The target was the SIMPL domain-containing protein from Abyssibacter profundi: MVGMKTRLLKGVGLSLLLAGCQVQAPADQQDTIQVSGESTIEAVPDQAELRFAVEHQSTTVESAQDQVDTVVGRLLQLAEGLEIERAAIQTTGLNIRPDYQWLAEPRRRSLNGYVVTRHITIQLNDLSQLGTLMSGAVKAGVNQVEPPQFDVGNRAALQQRALTNAVQAARSRAEAMAQAVDQSVGAAISLRAVDLGHSPPQPMMMRAAAESSGAASTYEVGRLTVAARVDATFRLE

The starting binder was this nanobody, with both chains numbered sequentially: QVQLQESGGGLVQPGGSLRLSCAASGSSFSLYIMGWYRQPPGKQREWVATILPGGFTYYADSVKGRFAISRDNAKNTVYLQMNDLKPEDTAVYYCNARLNYEGSWGQGTQVTVSS

All structures and outcomes here were computed, and none was measured by experiment.

## Trial 1: Tyr101

Following the swap of binder tyrosine 101 to aspartate, the nanobody was predicted to bind far more weakly. Tyr101, in CDR3, had rested against target Glu80, Glu85 and Arg86, its backbone hydrogen-bonded to Glu80. The variant could not be placed reliably, plausibly because a short acid lost the ring's packing and faced glutamates.

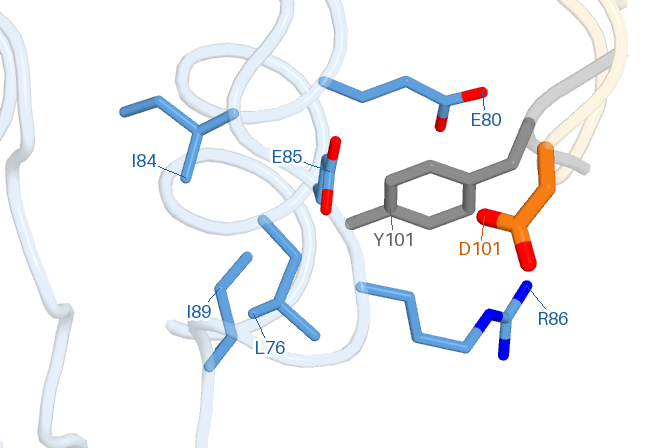
Tyrosine 101 to aspartate near target Glu80, Glu85 and Arg86, with the old side chain gray, the new one orange and target residues blue. These views use one predicted model apiece and draw its polar contacts as dashes; the text goes by what most predictions agree on, which may be fewer bonds.

## Trial 2: Tyr58

Swapping tyrosine 58 to arginine, in CDR2, was computed to be detrimental. Tyr58 had lain against target Leu78, Gly136 and Lys139. In a shifted pose, arginine touched Leu82 and hydrogen-bonded to the Gly81 backbone, while binder Tyr37 lost its own bond there and Trp47 lost its packing. A charge probably suited this largely nonpolar patch poorly.

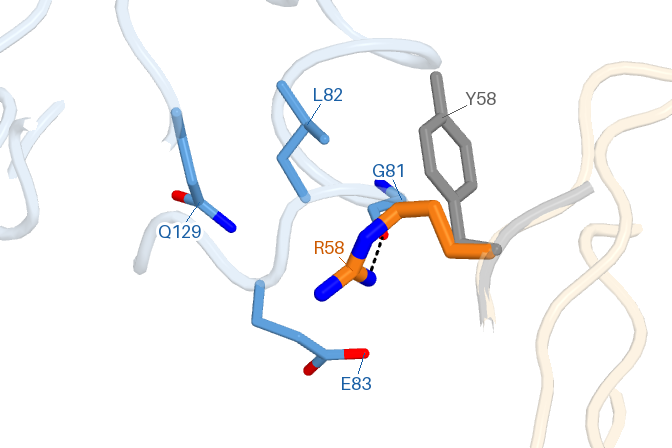
Tyrosine 58 to arginine beside target Gly81 and Leu82.

## Trial 3: Leu99

Changing leucine 99 to proline left the predicted hold on the target much looser, with no dependable pose. Leu99 had only grazed target Glu80, so lost contact explained little. Proline may have distorted the CDR3 backbone.

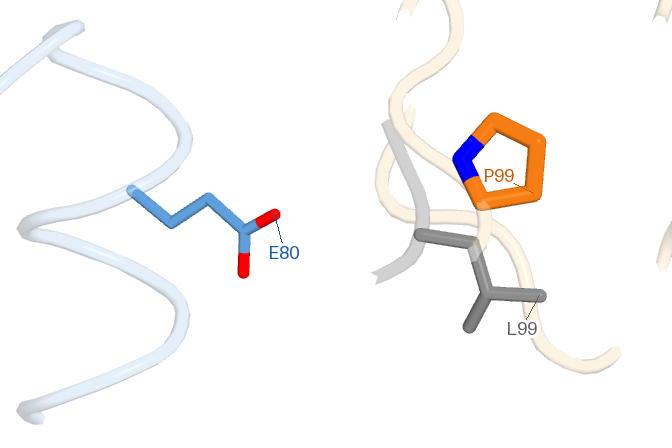
Leucine 99 to proline near target Glu80.

## Trial 4: Leu99

After the swap of leucine 99 to lysine, the binder showed a predicted gain in affinity, and this became the working design. Lysine also just brushed target Glu80, so the contacts did not explain the gain. Longer-range attraction to the nearby acids was one possibility.

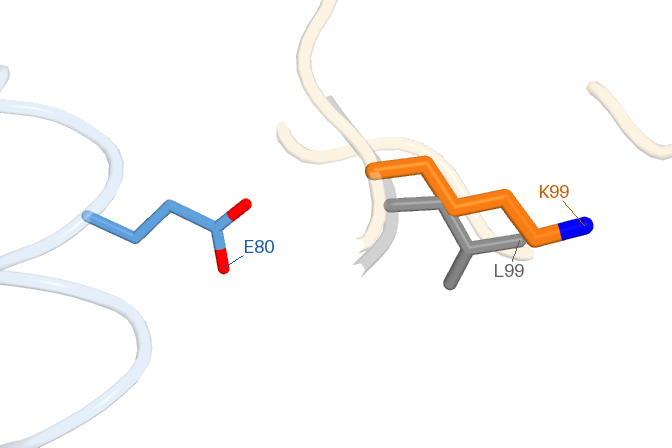
Leucine 99 to lysine near target Glu80.

## Trial 5: Tyr101

With tyrosine 101 changed to lysine, the complex was expected to form far less readily. In the working design, Tyr101 also hydrogen-bonded to the backbone of target Ile84. Lysine gave no trustworthy pose. Both charges had now fared badly, suggesting that the ring and its hydroxyl mattered more than charge.

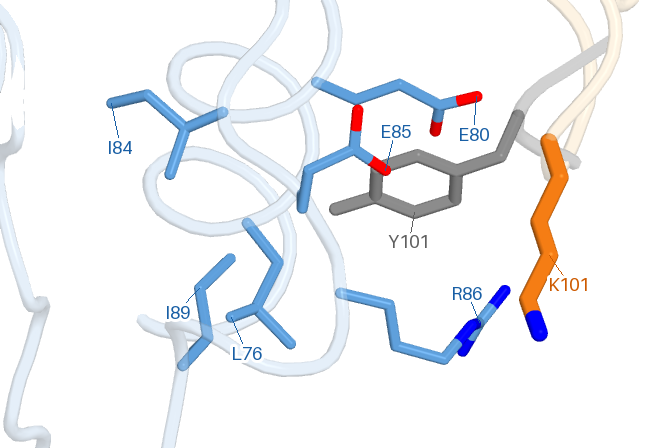
Tyrosine 101 to lysine near target Glu80, Ile84, Glu85 and Arg86.

## Trial 6: Asn100

Following the swap of asparagine 100 to tyrosine, predicted binding was far weaker. Asn100 had bonded to target Glu80 through its backbone, and the variant's placement was uncertain. A bulky ring may have disturbed the loop shape behind that bond.

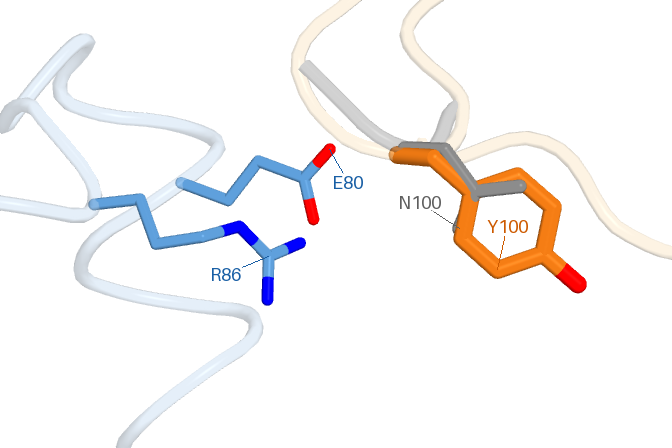
Asparagine 100 to tyrosine near target Glu80 and Arg86.

## Trial 7: Ile33 and Leu52

Swapping isoleucine 33 to alanine and leucine 52 to glycine was computed to be highly detrimental. Ile33, in CDR1, had pressed against target Gln77 and Glu80, and Leu52, in CDR2, against Arg74 and Gln77. No reliable pose emerged, probably because the pair removed much of the nonpolar surface meeting that helix.

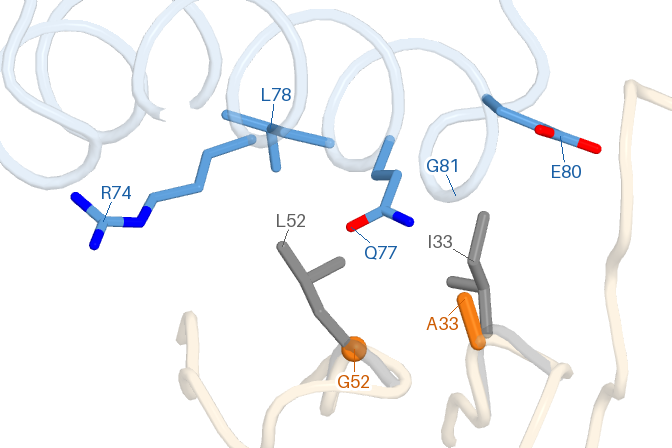
Isoleucine 33 to alanine and leucine 52 to glycine near target Arg74, Gln77 and Glu80.

## Trial 8: Ile33 and Leu52

Changing isoleucine 33 to threonine and leucine 52 to serine left the modelled hold much looser, again without a credible pose. Small hydroxyl side chains apparently could not replace the packing around target Gln77, polar as that residue is. Neither position was tested alone.

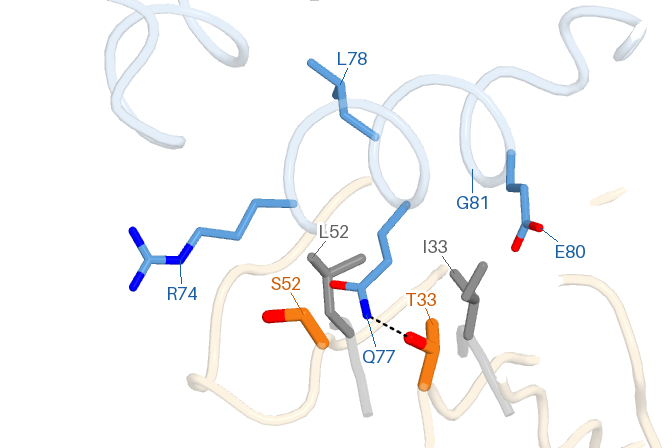
Isoleucine 33 to threonine and leucine 52 to serine near target Arg74, Gln77 and Glu80.

## Trial 9: Phe56 and Tyr101

After swapping phenylalanine 56 to tyrosine and tyrosine 101 to lysine, the binder showed a large predicted loss in affinity and could not be placed with confidence. Phe56, in CDR2, had touched target Arg74. Lys101 had done similar damage alone, so this said little about Tyr56.

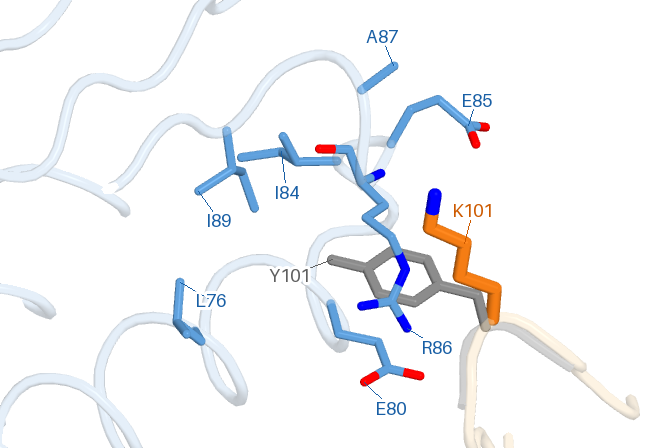
Tyrosine 101 to lysine near target Glu80, Ile84 and Arg86.

## Trial 10: Leu31 and Tyr58

With leucine 31 changed to serine and tyrosine 58 to phenylalanine, the complex was expected to form more readily. Both swaps joined Lys99 in the working design. Position 31, in CDR1, made no lasting contact before or after. The pose shifted, and the ring at 58 kept target Leu78 while trading Gly136 and Lys139 for Gly81, Leu82 and Thr132.

Binder Trp47 gave up Leu82 and Thr132, and Tyr37 moved its hydrogen bond from the Gly81 backbone to Glu83. Binder Ile33 gained target Gly81, and Leu52 gained Leu78. Losing the hydroxyl may have let the ring settle between the target's helices, though neither swap was isolated.

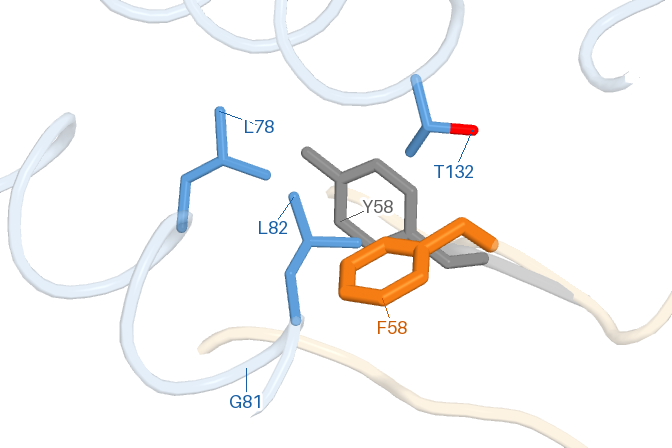
Tyrosine 58 to phenylalanine among target Leu78, Gly81, Leu82 and Thr132.

## Trial 11: Phe58 and Tyr101

Following the swaps of phenylalanine 58 to arginine and tyrosine 101 to phenylalanine, predicted binding was far weaker. Arg58 bonded to the backbone of target Gly81 and kept Leu82, but lost Leu78 and Thr132. Phe101 gained Ile89 but lost Glu85 and the Ile84 hydrogen bond. Binder Leu52 and Phe56 also shed contacts, so the damage probably had several sources.

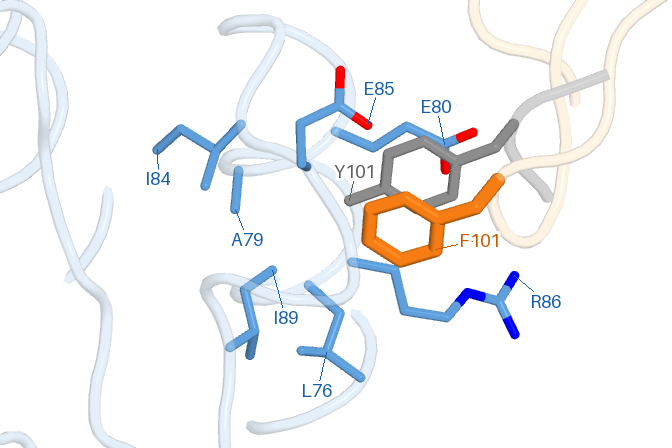
Tyrosine 101 to phenylalanine near target Glu80, Ile84, Arg86 and Ile89.

## Trial 12: Arg98 and Tyr101

Swapping arginine 98 to methionine and tyrosine 101 to valine was computed to be highly detrimental, leaving no dependable pose. Arg98, in CDR3, had formed a salt bridge with target Glu83 and a hydrogen bond to the Glu80 backbone. Methionine lacked that chemistry and valine lacked the ring, so either could have been responsible.

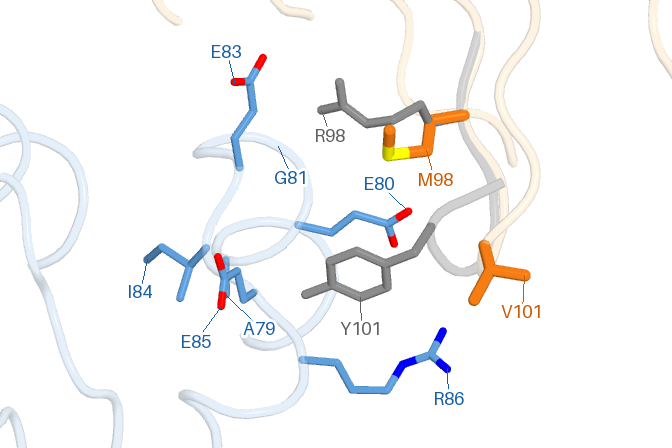
Arginine 98 to methionine and tyrosine 101 to valine near target Glu80, Glu83 and Arg86.

## Trial 13: Phe58 and Asn100

Changing phenylalanine 58 to tyrosine and asparagine 100 to valine left the predicted hold much looser and the pose unresolved. Asn100's backbone had been bonding to target Glu80 and Arg86. Earlier designs had accommodated Tyr58, which cast suspicion on branched valine straining the loop, although the restored hydroxyl may have contributed.

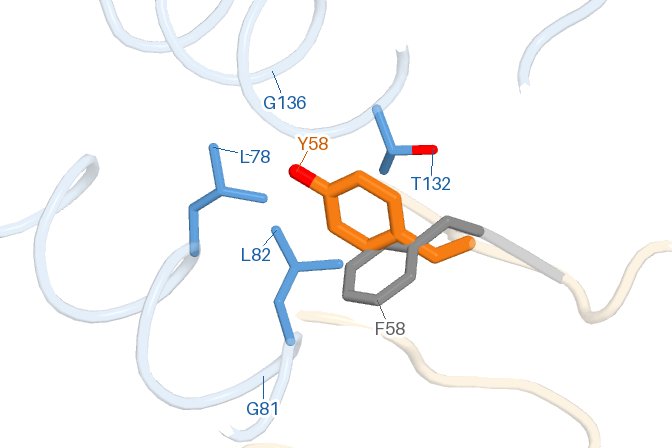
Phenylalanine 58 to tyrosine near target Leu78, Leu82 and Thr132.

## Trial 14: Phe56 and Phe58

After swapping phenylalanine 56 to histidine and phenylalanine 58 to tryptophan, predicted affinity was about level with the working design, which was kept. His56 retained target Gly136 and Lys139 but lost Leu78. Trp58 touched the same residues as Phe58, suggesting room for a larger ring.

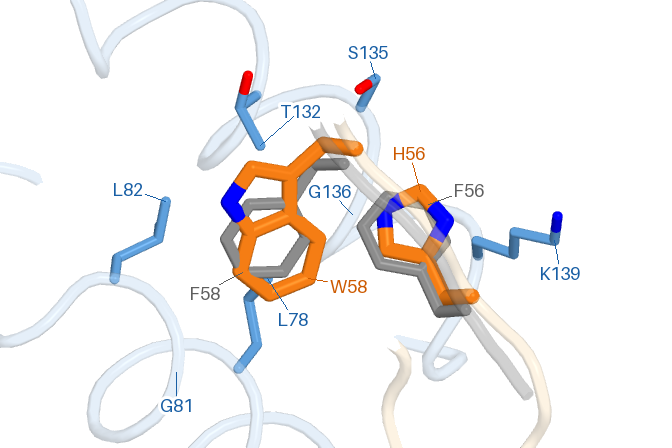
Phenylalanine 56 to histidine and phenylalanine 58 to tryptophan near target Leu78, Leu82, Gly136 and Lys139.

## Trial 15: Pro53 and Phe56

With proline 53 changed to asparagine and phenylalanine 56 to aspartate, the complex was expected to form about as readily, and neither swap was kept. Asn53, in CDR2, replaced packing on target Gln77 with hydrogen bonds. Asp56 exchanged Leu78, Gly136 and Lys139 for a salt bridge with Arg74. The pose shifted, and binder Arg45 paired with target Glu83. The new polar contacts seemingly offset the lost packing.

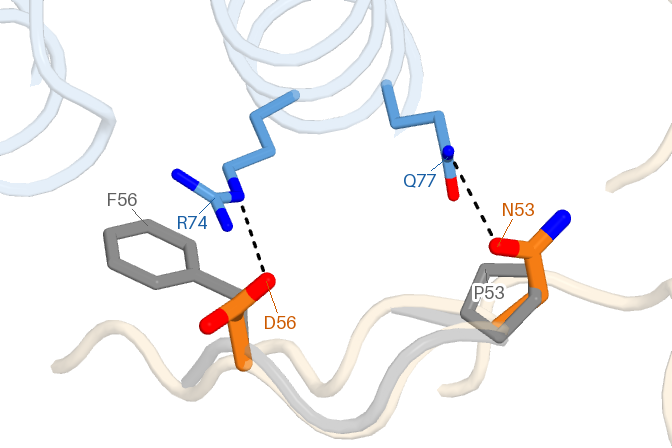
Proline 53 to asparagine and phenylalanine 56 to aspartate near target Arg74 and Gln77.

## Trial 16: Phe58 and Tyr101

Following the swaps of phenylalanine 58 to methionine and tyrosine 101 to phenylalanine, predicted binding was weaker. Met58 kept the ring's partners, while Phe101 again gained target Ile89 but lost Glu85 and the Ile84 bond. Either the missing hydroxyl or methionine's flexibility could have cost. The drop was milder than with Arg58 and Phe101, consistent with a nonpolar preference at 58.

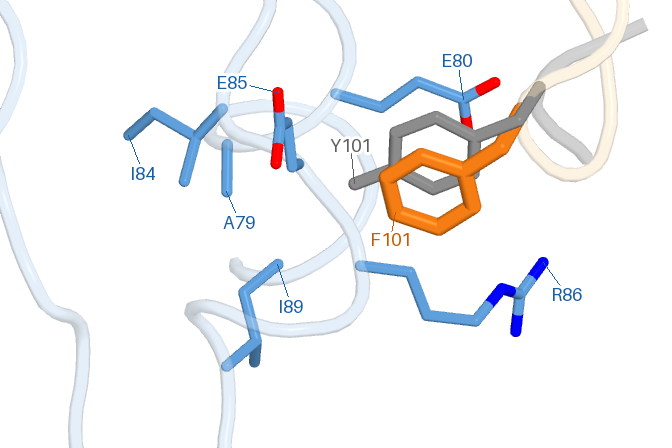
Tyrosine 101 to phenylalanine near target Ile84, Glu85 and Ile89.

## Trial 17: Phe58

Swapping phenylalanine 58 to leucine was computed to be detrimental. Leucine kept target Leu78, Gly81 and Leu82 but no longer reached Thr132. It was probably too small to span both helices.

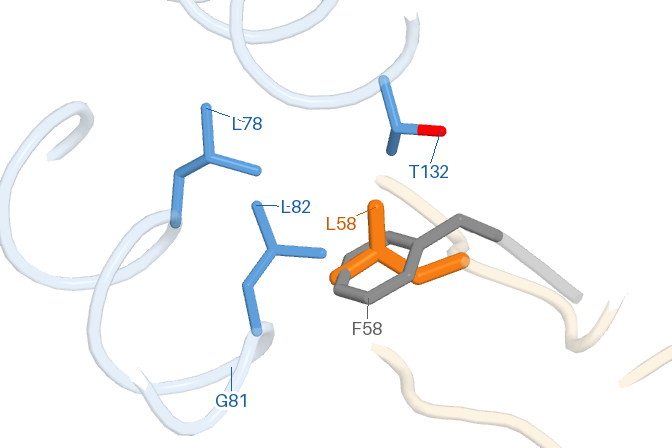
Phenylalanine 58 to leucine among target Leu78, Gly81, Leu82 and Thr132.

## What the predictions favored

The best design came from trial 10, carrying Ser31, Phe58 and Lys99: QVQLQESGGGLVQPGGSLRLSCAASGSSFSSYIMGWYRQPPGKQREWVATILPGGFTFYADSVKGRFAISRDNAKNTVYLQMNDLKPEDTAVYYCNARKNYEGSWGQGTQVTVSS

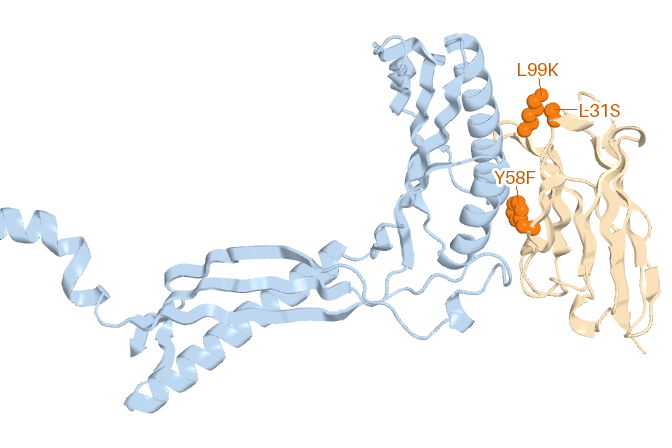
The final complex, with the target pale blue, the binder pale orange and side chains differing from the start as orange spheres.

This design was predicted to bind better than the start, with moderate confidence in its interface. The predictions favored a large nonpolar ring at binder position 58, spanning target Leu78, Gly81, Leu82 and Thr132. Phenylalanine served, and tryptophan was tolerated alongside His56. They also favored keeping the bulky aliphatic pair Ile33 and Leu52 against the helix around target Gln77.

Along target Glu80 to Arg86, they favored Tyr101 with its ring and hydroxyl, Asn100 with its backbone bonds, and lysine over leucine at 99. Arg98 supplied a positive partner for Glu83, though it was never tested alone. Positions 53 and 56 accepted polar residues together. The swaps to avoid were proline at 99, tyrosine and probably valine at 100, either charge at 101, arginine or leucine at 58, and shrinking 33 and 52 together.